# A minibinder against bifunctional adenosylcobalamin biosynthesis protein

The target was bifunctional adenosylcobalamin biosynthesis protein from Rhodobacterales.

Target sequence: MSKKFPKLTLILGGANSGKSAFAEKLVISSGMYKNYIATAQAFDDEMQKKIDKHQKDRGGNWNTIEAPLDILPLPKKGIVLIDCLTLWLSNNLLEDKDINTENFINACLDANHVVCVSNETGLGVVPDNYLARKFRTAQGQLNQQVAAQSDLVVQVIAGIPLVLKGELPENIS

Starting binder: MREPTPRQLREAEEVREMVEYAGYAVRIQIDPEAAERDPPGTTTFLVRLYDADDPDDPVTSLQLRVR

In silico complex, binder last:
Amino acid sequence: MSKKFPKLTLILGGANSGKSAFAEKLVISSGMYKNYIATAQAFDDEMQKKIDKHQKDRGGNWNTIEAPLDILPLPKKGIVLIDCLTLWLSNNLLEDKDINTENFINACLDANHVVCVSNETGLGVVPDNYLARKFRTAQGQLNQQVAAQSDLVVQVIAGIPLVLKGELPENIS
Amino acid sequence: MREPTPRQLREAEEVREMVEYAGYAVRIQIDPEAAERDPPGTTTFLVRLYDADDPDDPVTSLQLRVR
């Protein structure tokens, strides 16, 4: 019996964990039409050149959507990689905007397949300022709510995936 | 170039703390292009985030405008 690709996936990891590389590998393994939602921003020419180079190196096999603030609506066909929820949240909070997690999750469930990358936080020093505390709470809630609705949750540590929920599709390598 | 006030520096530091808690290394500087256009009493910082220990490979940049 063939295994279905997960409808909603959350990939967690810390800094330099390999979480984005794993998420890209997972999306490539699906064999589907690939949408990449980029939440990174560039406010200087040097950073813009690096974003352009990374997009070029990724190649034309991805439909790239730059959406640092408003990532909805999601593409309805193929598979969507969102890299990453942490920057999406940060971008909005620095603009004094809250995200709507329920709308985001509903959009993910209405799409075909979605893979989200997010940072795992909460193991470091507790921040002693309002903005950092607001971020900590919002990031934790976002990760928990997305994970609850996900079919697959993976934590990437030192490049090694640890499955927390669900099962990896076969042929991921 | 005008020096940021202590309050403006503290606001930039709070953003740095948030971003570091989020898992990124951070460099913050006064945005030199914005400085020519900023009204009196405003400082705009350029904030660059890094996911790796390579200062030549930032993952994003953003502006922090502080009155």

None of these binders was made or tested; all structures and binding effects are predictions.

## The first helix and second strand

Step 1 made the substitution E20Q in the binder's first helix, where Glu20 had no stable contact with the target. The binder bearing it was predicted to perform like the starting design, which remained the current lead. Gln20 also stayed clear of the target, so the charge here probably mattered little. The binder's Leu62 lost its packing against target Leu94, at no evident cost.

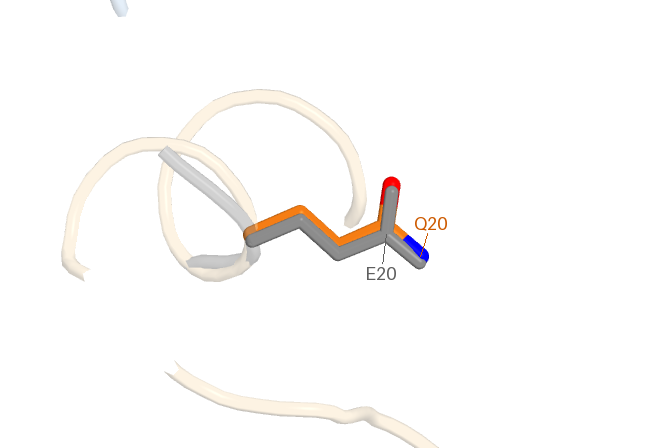
The binder's E20Q site, with no target residue near enough to draw; close-ups show the old side chain in gray, the new in orange and target residues in blue. Only one of the repeated predictions is pictured each time, with dashes for its possible hydrogen bonds; a bond that most other predictions lack is treated as absent in the text.

Step 2 paired E14D with E17Q. Binder Glu14 had rested against target Asn129, and binder Glu17 had hydrogen-bonded to it. The pair was judged likely to be neutral for binding and was not kept. Both interactions survived, as an amide can hydrogen-bond in place of a carboxylate, and Gln17 also touched target Pro127.

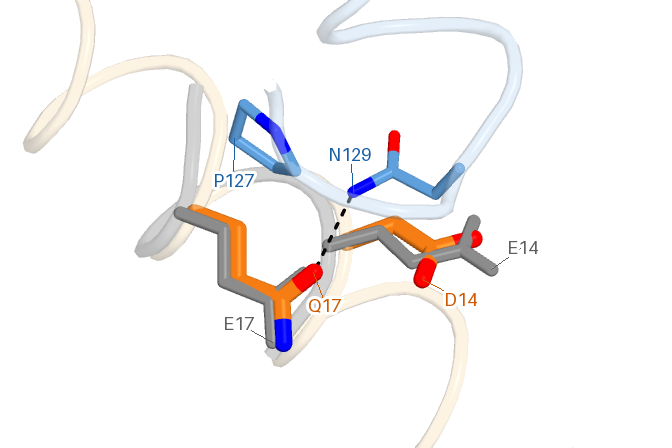
E17Q and E14D beside target Pro127 and Asn129.

Step 3 combined V19L and L46H. The binder's helical Val19 had no steady partner, while its second-strand Leu46 lay against target Phe43 and Asp44. With both made, predicted binding was better, and this became the current lead. His46 hydrogen-bonded to target Asp44, Leu19 grazed target Ser90, and binder Met18 gained packing on that serine. A polar ring plausibly suited the aspartate better than leucine had, though neither substitution was tested alone.

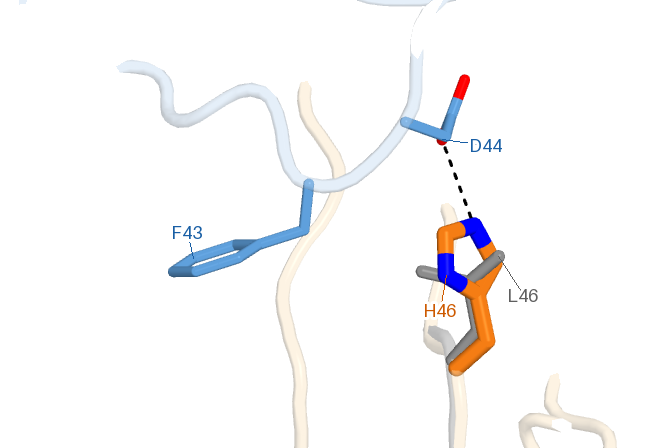
L46H beside target Phe43 and Asp44.

## The loops and third strand

Step 4 introduced Y24N and S61T. The binder's loop residue Tyr24 had packed against target Thr86 and Leu87 and hydrogen-bonded to Asn119. Its third-strand Ser61 had hydrogen-bonded to the target's Gln41 and Phe43 backbone and to Asp44, and touched Met47. The resulting model appeared to bind far less tightly and was discarded. Thr61 kept most of the serine's contacts, though not the Asp44 bond, whereas Asn24 held none of the tyrosine's. Removal of the ring was the likelier cause.

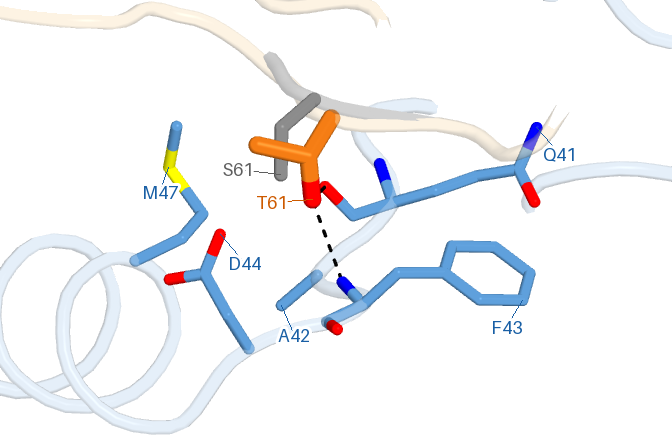
S61T with target Gln41, Ala42, Phe43, Asp44 and Met47.

Step 5 tried S61T with P58L and L62N. Binder Ser61 sat along the target's Gln41 loop as before, Pro58 lay on target Met47 and Lys50, and Leu62 on target Leu94. Computationally, this binder compared favorably with the current lead and replaced it. Leu58 packed against target Glu46 and Met47, and Thr61 added packing on Phe43. Asn62 hydrogen-bonded to target Gln41 and Asn91 while still touching Leu94. An amide probably suited those polar neighbors, but the gain belonged to the trio.

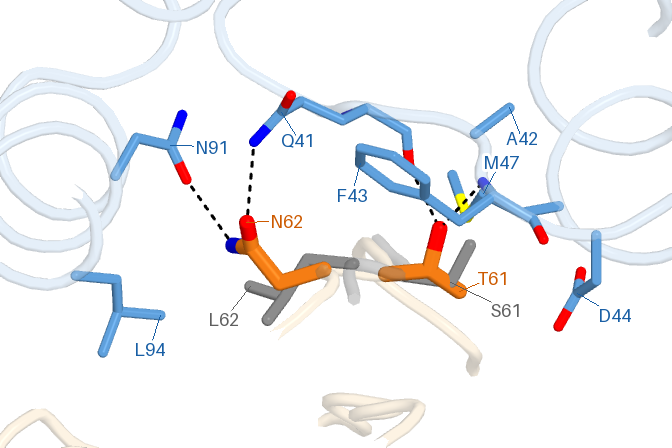
S61T and L62N among target Gln41, Ala42, Phe43, Asp44, Met47, Asn91 and Leu94.

Step 6 brought together E14Y, H46K and R48H. Binder Glu14 had touched target Asn129, His46 had engaged target Phe43 and Asp44, and Arg48 had formed salt bridges with target Asp44 and Glu46. Once these substitutions were made, the modelled interaction was undermined, and they were dropped. Tyr14 added contact with target Tyr130, but Lys46 found no stable partner and His48 offered only a hydrogen bond to Asp44. A looser hold on this acidic patch may have outweighed the extra packing.

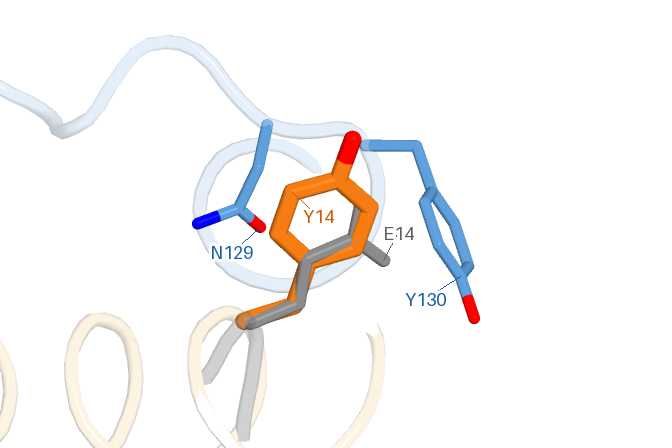
E14Y beside target Asn129 and Tyr130.

Step 7 made T60N alone. In the binder's third strand, Thr60 had packed against target Ala40 and Leu87 and hydrogen-bonded to the Gln41 backbone. The binder bearing T60N outperformed the current lead in the prediction and took its place. Asn60 gave up the Ala40 contact, kept the others and added a hydrogen bond to target Asn91. The amide apparently bridged the target's loop and helix in a way threonine had not.

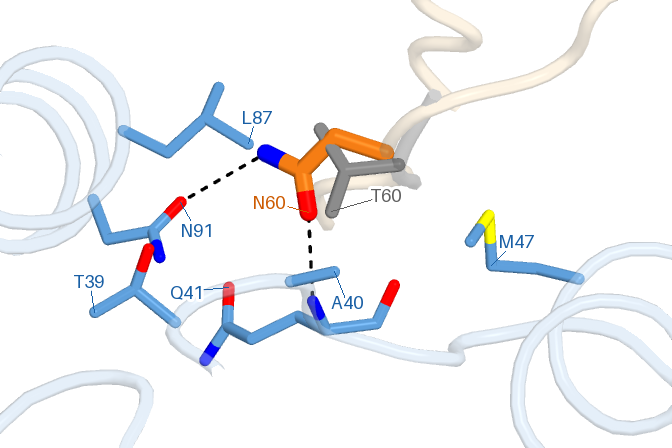
T60N among target Thr39, Ala40, Gln41, Met47, Leu87 and Asn91.

## The hydrophobic patch and its surroundings

Step 8 combined V15A, A22M and R48I. Binder Val15 had packed against target Leu94 and Leu131. Ala22 had touched target Phe135 and bonded through its backbone to Asn119, and Arg48 had paired with target Asp44. The set was predicted to be detrimental and was rejected. Ala15 and Ile48 only brushed their former partners, while Met22 reached target Ser90 but lost the backbone bond. Reduced packing, crowding or the missing salt bridge could each have contributed.

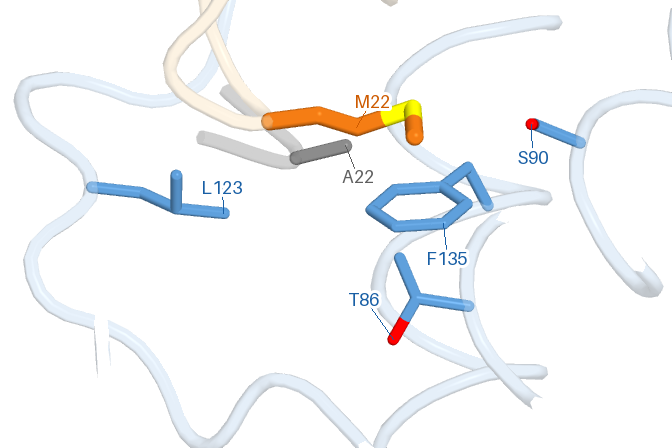
A22M with target Thr86, Ser90, Leu123 and Phe135.

Step 9 tested L58Y, at the binder loop position where leucine lay against target Glu46 and Met47. If this substitution was made, binding was expected to be poorer, so Leu58 stayed. Tyr58 actually added hydrogen bonds to target Glu46 and packing on Lys50, but binder Asp57 lost its salt bridge to that lysine and binder Asp51 its packing on target Asn16. The ring may have disturbed the loop; the contacts did not clearly explain the result.

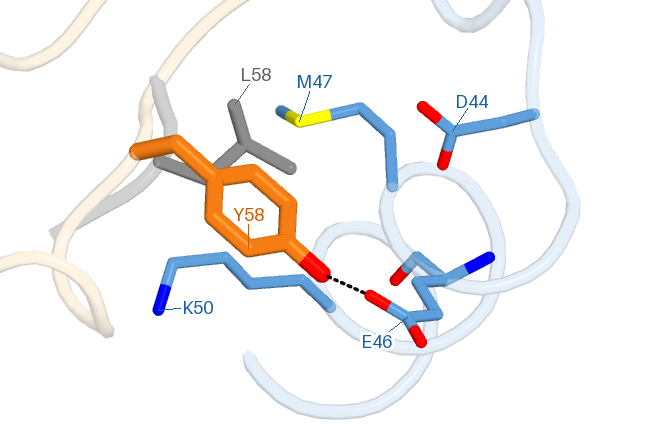
L58Y beside target Asp44, Glu46, Met47 and Lys50.

Step 10 introduced Y21F, A52P and N60D. Binder Tyr21 had hydrogen-bonded to the target's Gly122 backbone and packed against Val125, Val126, Pro127, Phe135 and Arg136. Binder Ala52 had grazed target Ala15, and Asn60 had linked target Gln41 and Asn91. This binder was predicted to bind less tightly and was set aside. Phe21 retained the packing and Pro52 settled on target Ala15, but the Gly122 bond vanished and Asp60 made none to Asn91. Those polar losses were plausible causes.

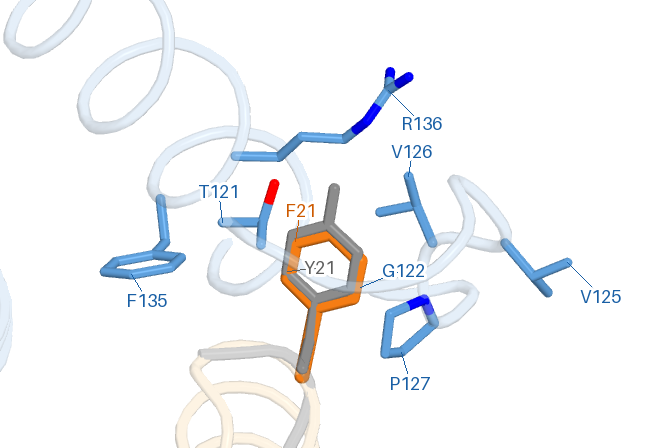
Y21F among target Thr121, Gly122, Val125, Val126, Pro127, Phe135 and Arg136.

Step 11 made M18W, L49E and N60Q. The binder's helical Met18 had nestled among target Leu94, Leu131, Ala132 and Phe135, Leu49 had skimmed target Leu87, and Asn60 had bonded to target Gln41 and Asn91. Computationally, the variant bound very unfavorably compared with the current lead and was abandoned. Yet Trp18 extended to target Ser90 and Leu93, Gln60 kept its hydrogen bonds, and Glu49 still skimmed Leu87. These contacts did not explain the drop, though excess bulk or a charge beside leucine might have.

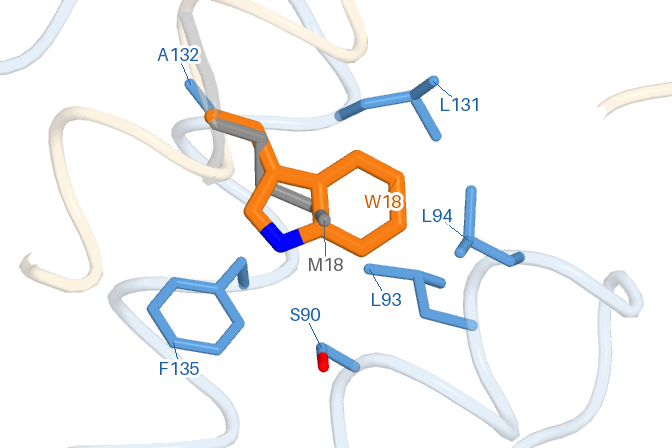
M18W among target Ser90, Leu93, Leu94, Leu131, Ala132 and Phe135.

## The rim of the interface

Step 12 tested D51N in a binder loop, where Asp51 had touched target Asn16 and hydrogen-bonded to its backbone. Once it was made, the predicted interaction was preserved, and the current lead stood. Asn51 made only glancing contact with target Ala15 and Asn16, suggesting that the hydrogen bond had contributed little.

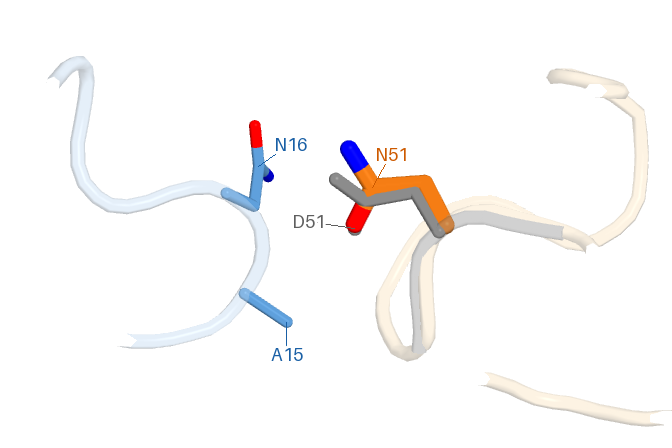
D51N beside target Ala15 and Asn16.

Step 13 grouped E14D, T42V and T43V. Binder Glu14 had touched target Asn129, while neither binder threonine had a lasting target contact. The binder bearing these was predicted to match the current lead and was not adopted. Asp14 still reached Asn129 and both valines stayed off the target, which probably explained the lack of effect.

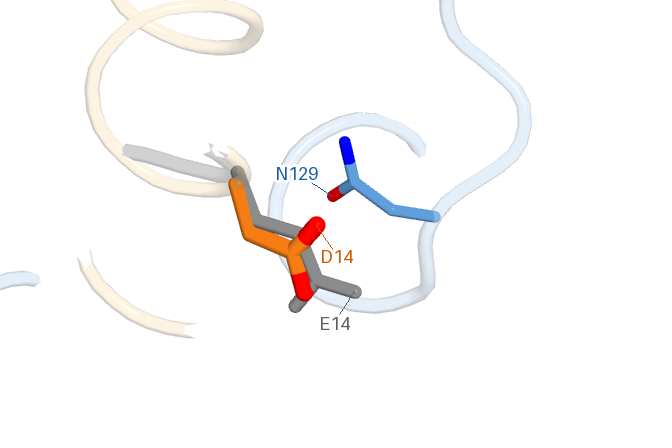
E14D beside target Asn129.

Step 14 reversed the charge of binder Glu14, still resting on target Asn129, with E14R. The substitution was predicted to be neutral and was left behind. Arg14 packed against the same asparagine, so this contact seemed indifferent to charge.

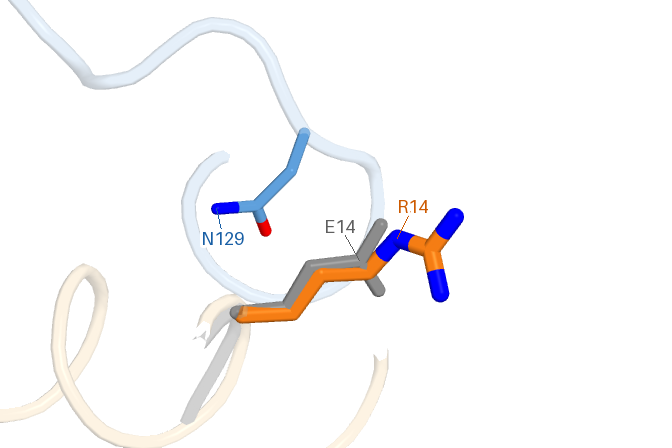
E14R beside target Asn129.

## Across the helix and strand contacts

Step 15 paired M18V with N60R. Binder Met18 had occupied the target's Leu94 and Phe135 patch, and Asn60 had spanned target Gln41, Leu87 and Asn91. If both were made, predicted binding was far poorer, and the pair was rejected. No reliable bound arrangement emerged, so new contacts could not be assigned. Valine may have been too short for the patch, or arginine too long for its site.

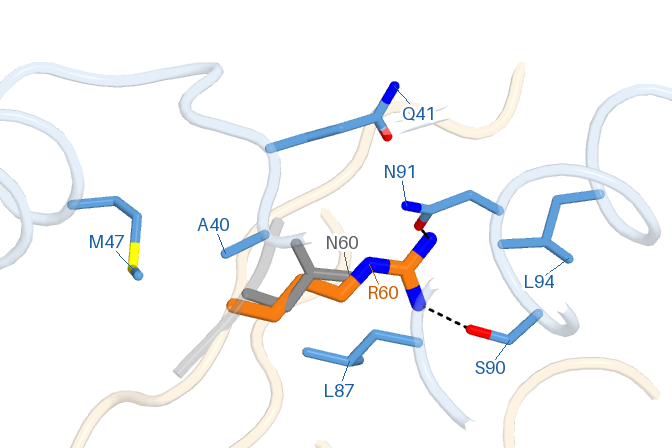
N60R with target Ala40, Gln41, Met47, Leu87, Ser90, Asn91 and Leu94.

Step 16 combined Y21T, H46I and D51Y. Binder Tyr21 had lain along the target's Gly122 to Pro127 loop and against Phe135 and Arg136. His46 had engaged target Phe43 and Asp44, and Asp51 target Asn16. The model appeared to bind less tightly and was not retained. Thr21 and Ile46 kept only faint contacts, and Tyr51 moved to target Ala15. Losing the rings and hydrogen bonds at 21 and 46 probably mattered most, since the Asn16 bond had seemed dispensable.

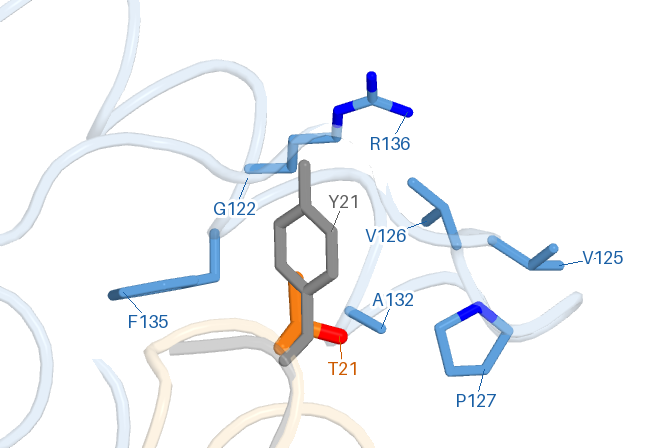
Y21T with target Gly122, Val125, Val126, Pro127, Ala132, Phe135 and Arg136.

Step 17 made E17D, shortening a binder side chain that had touched target Pro127 and hydrogen-bonded to Asn129. Computationally, this binder bound comparably to the current lead, which was kept. Asp17 held the Pro127 contact but lost the hydrogen bond, which was apparently worth little.

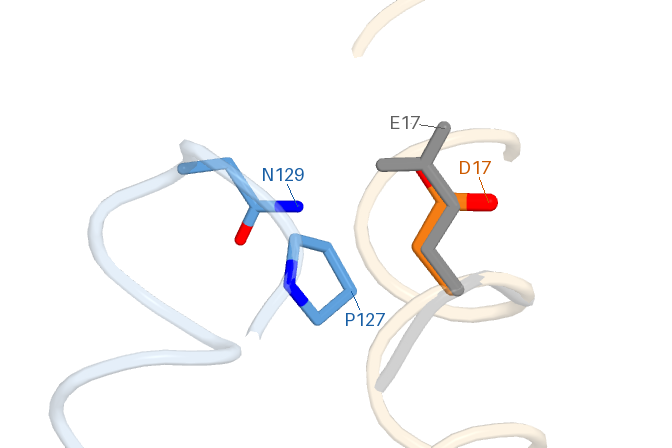
E17D beside target Pro127 and Asn129.

Step 18 placed N60R, T61M and Q63M in the binder's third strand. Asn60 had linked target Gln41 and Asn91, Thr61 had bonded to the target's Gln41 and Phe43 backbone, and Gln63 had rested on target Phe43. Once these were made, the predicted interaction was severely undermined, and they were discarded. Arg60 still bonded to Asn91, but it and Met61 lost their hydrogen bonds to the target backbone, and Met63 only grazed Phe43. The longer side chains probably pried the strand from the loop.

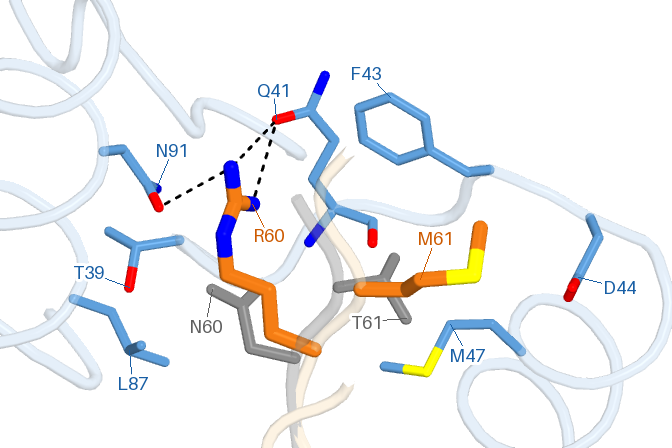
N60R and T61M with target Thr39, Gln41, Phe43, Asp44, Met47, Leu87 and Asn91.

Step 19 tested Y24Q alone, replacing the binder ring that packed against target Thr86 and Leu87 and bonded to Asn119. The binder bearing it was predicted to underperform the current lead by a wide margin and was rejected. Gln24 scarcely reached target Leu87 or Asn119, and binder Asn62 lost its bond to target Gln41. An amide apparently could not replace tyrosine's packing and reach, supporting the reading of step 4.

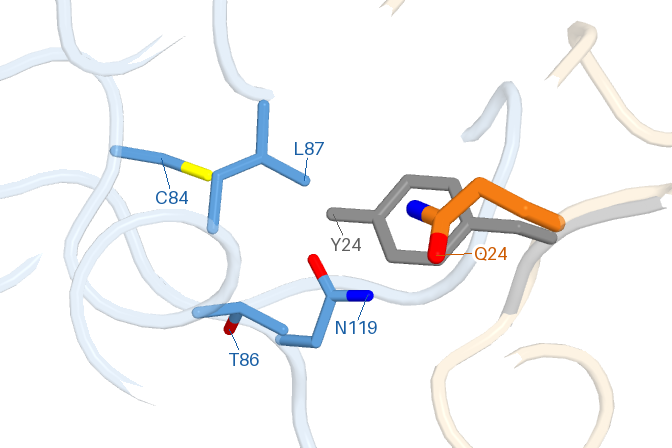
Y24Q with target Cys84, Thr86, Leu87 and Asn119.

## What the target favored

The best design came from step 7 and carried V19L, L46H, P58L, T60N, S61T and L62N. It was predicted to bind far better than the starting design, with a confidently modelled interface.

Best binder: MREPTPRQLREAEEVREMLEYAGYAVRIQIDPEAAERDPPGTTTFHVRLYDADDPDDLVNTNQLRVR

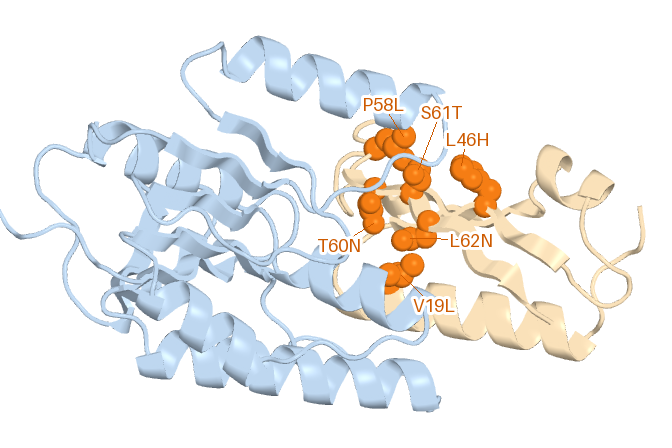
The whole final complex, with the target pale blue, the binder pale orange and side chains that differ from the start as orange spheres.

The predictions favored a binder that combined hydrophobic packing with compact hydrogen-bonding side chains. Binder Tyr24, against target Thr86, Leu87 and Asn119, was the clearest anchor. Binder Tyr21 and Met18, supported by Val15 and Ala22, covered the target's Leu94, Pro127 and Phe135 surface. Variants replacing these helix residues all fared worse, although each carried other substitutions too.

Along the target's Gln41 loop and Asn91, the predictions favored short polar residues: binder Asn60, which helped on its own, with Thr61 and Asn62. Binder His46 and Arg48 suited target Asp44, and leucine was preferred to tyrosine at binder position 58. Binder positions 14, 17, 20, 42, 43 and 51 tolerated modest changes without predicted gain.

The changes to avoid, by these predictions, were amides at binder position 24 and, less certainly, long side chains at 60 and 61, resizing Met18, and giving up the Asp44 interactions. Additional contacts alone did not reliably improve predicted binding.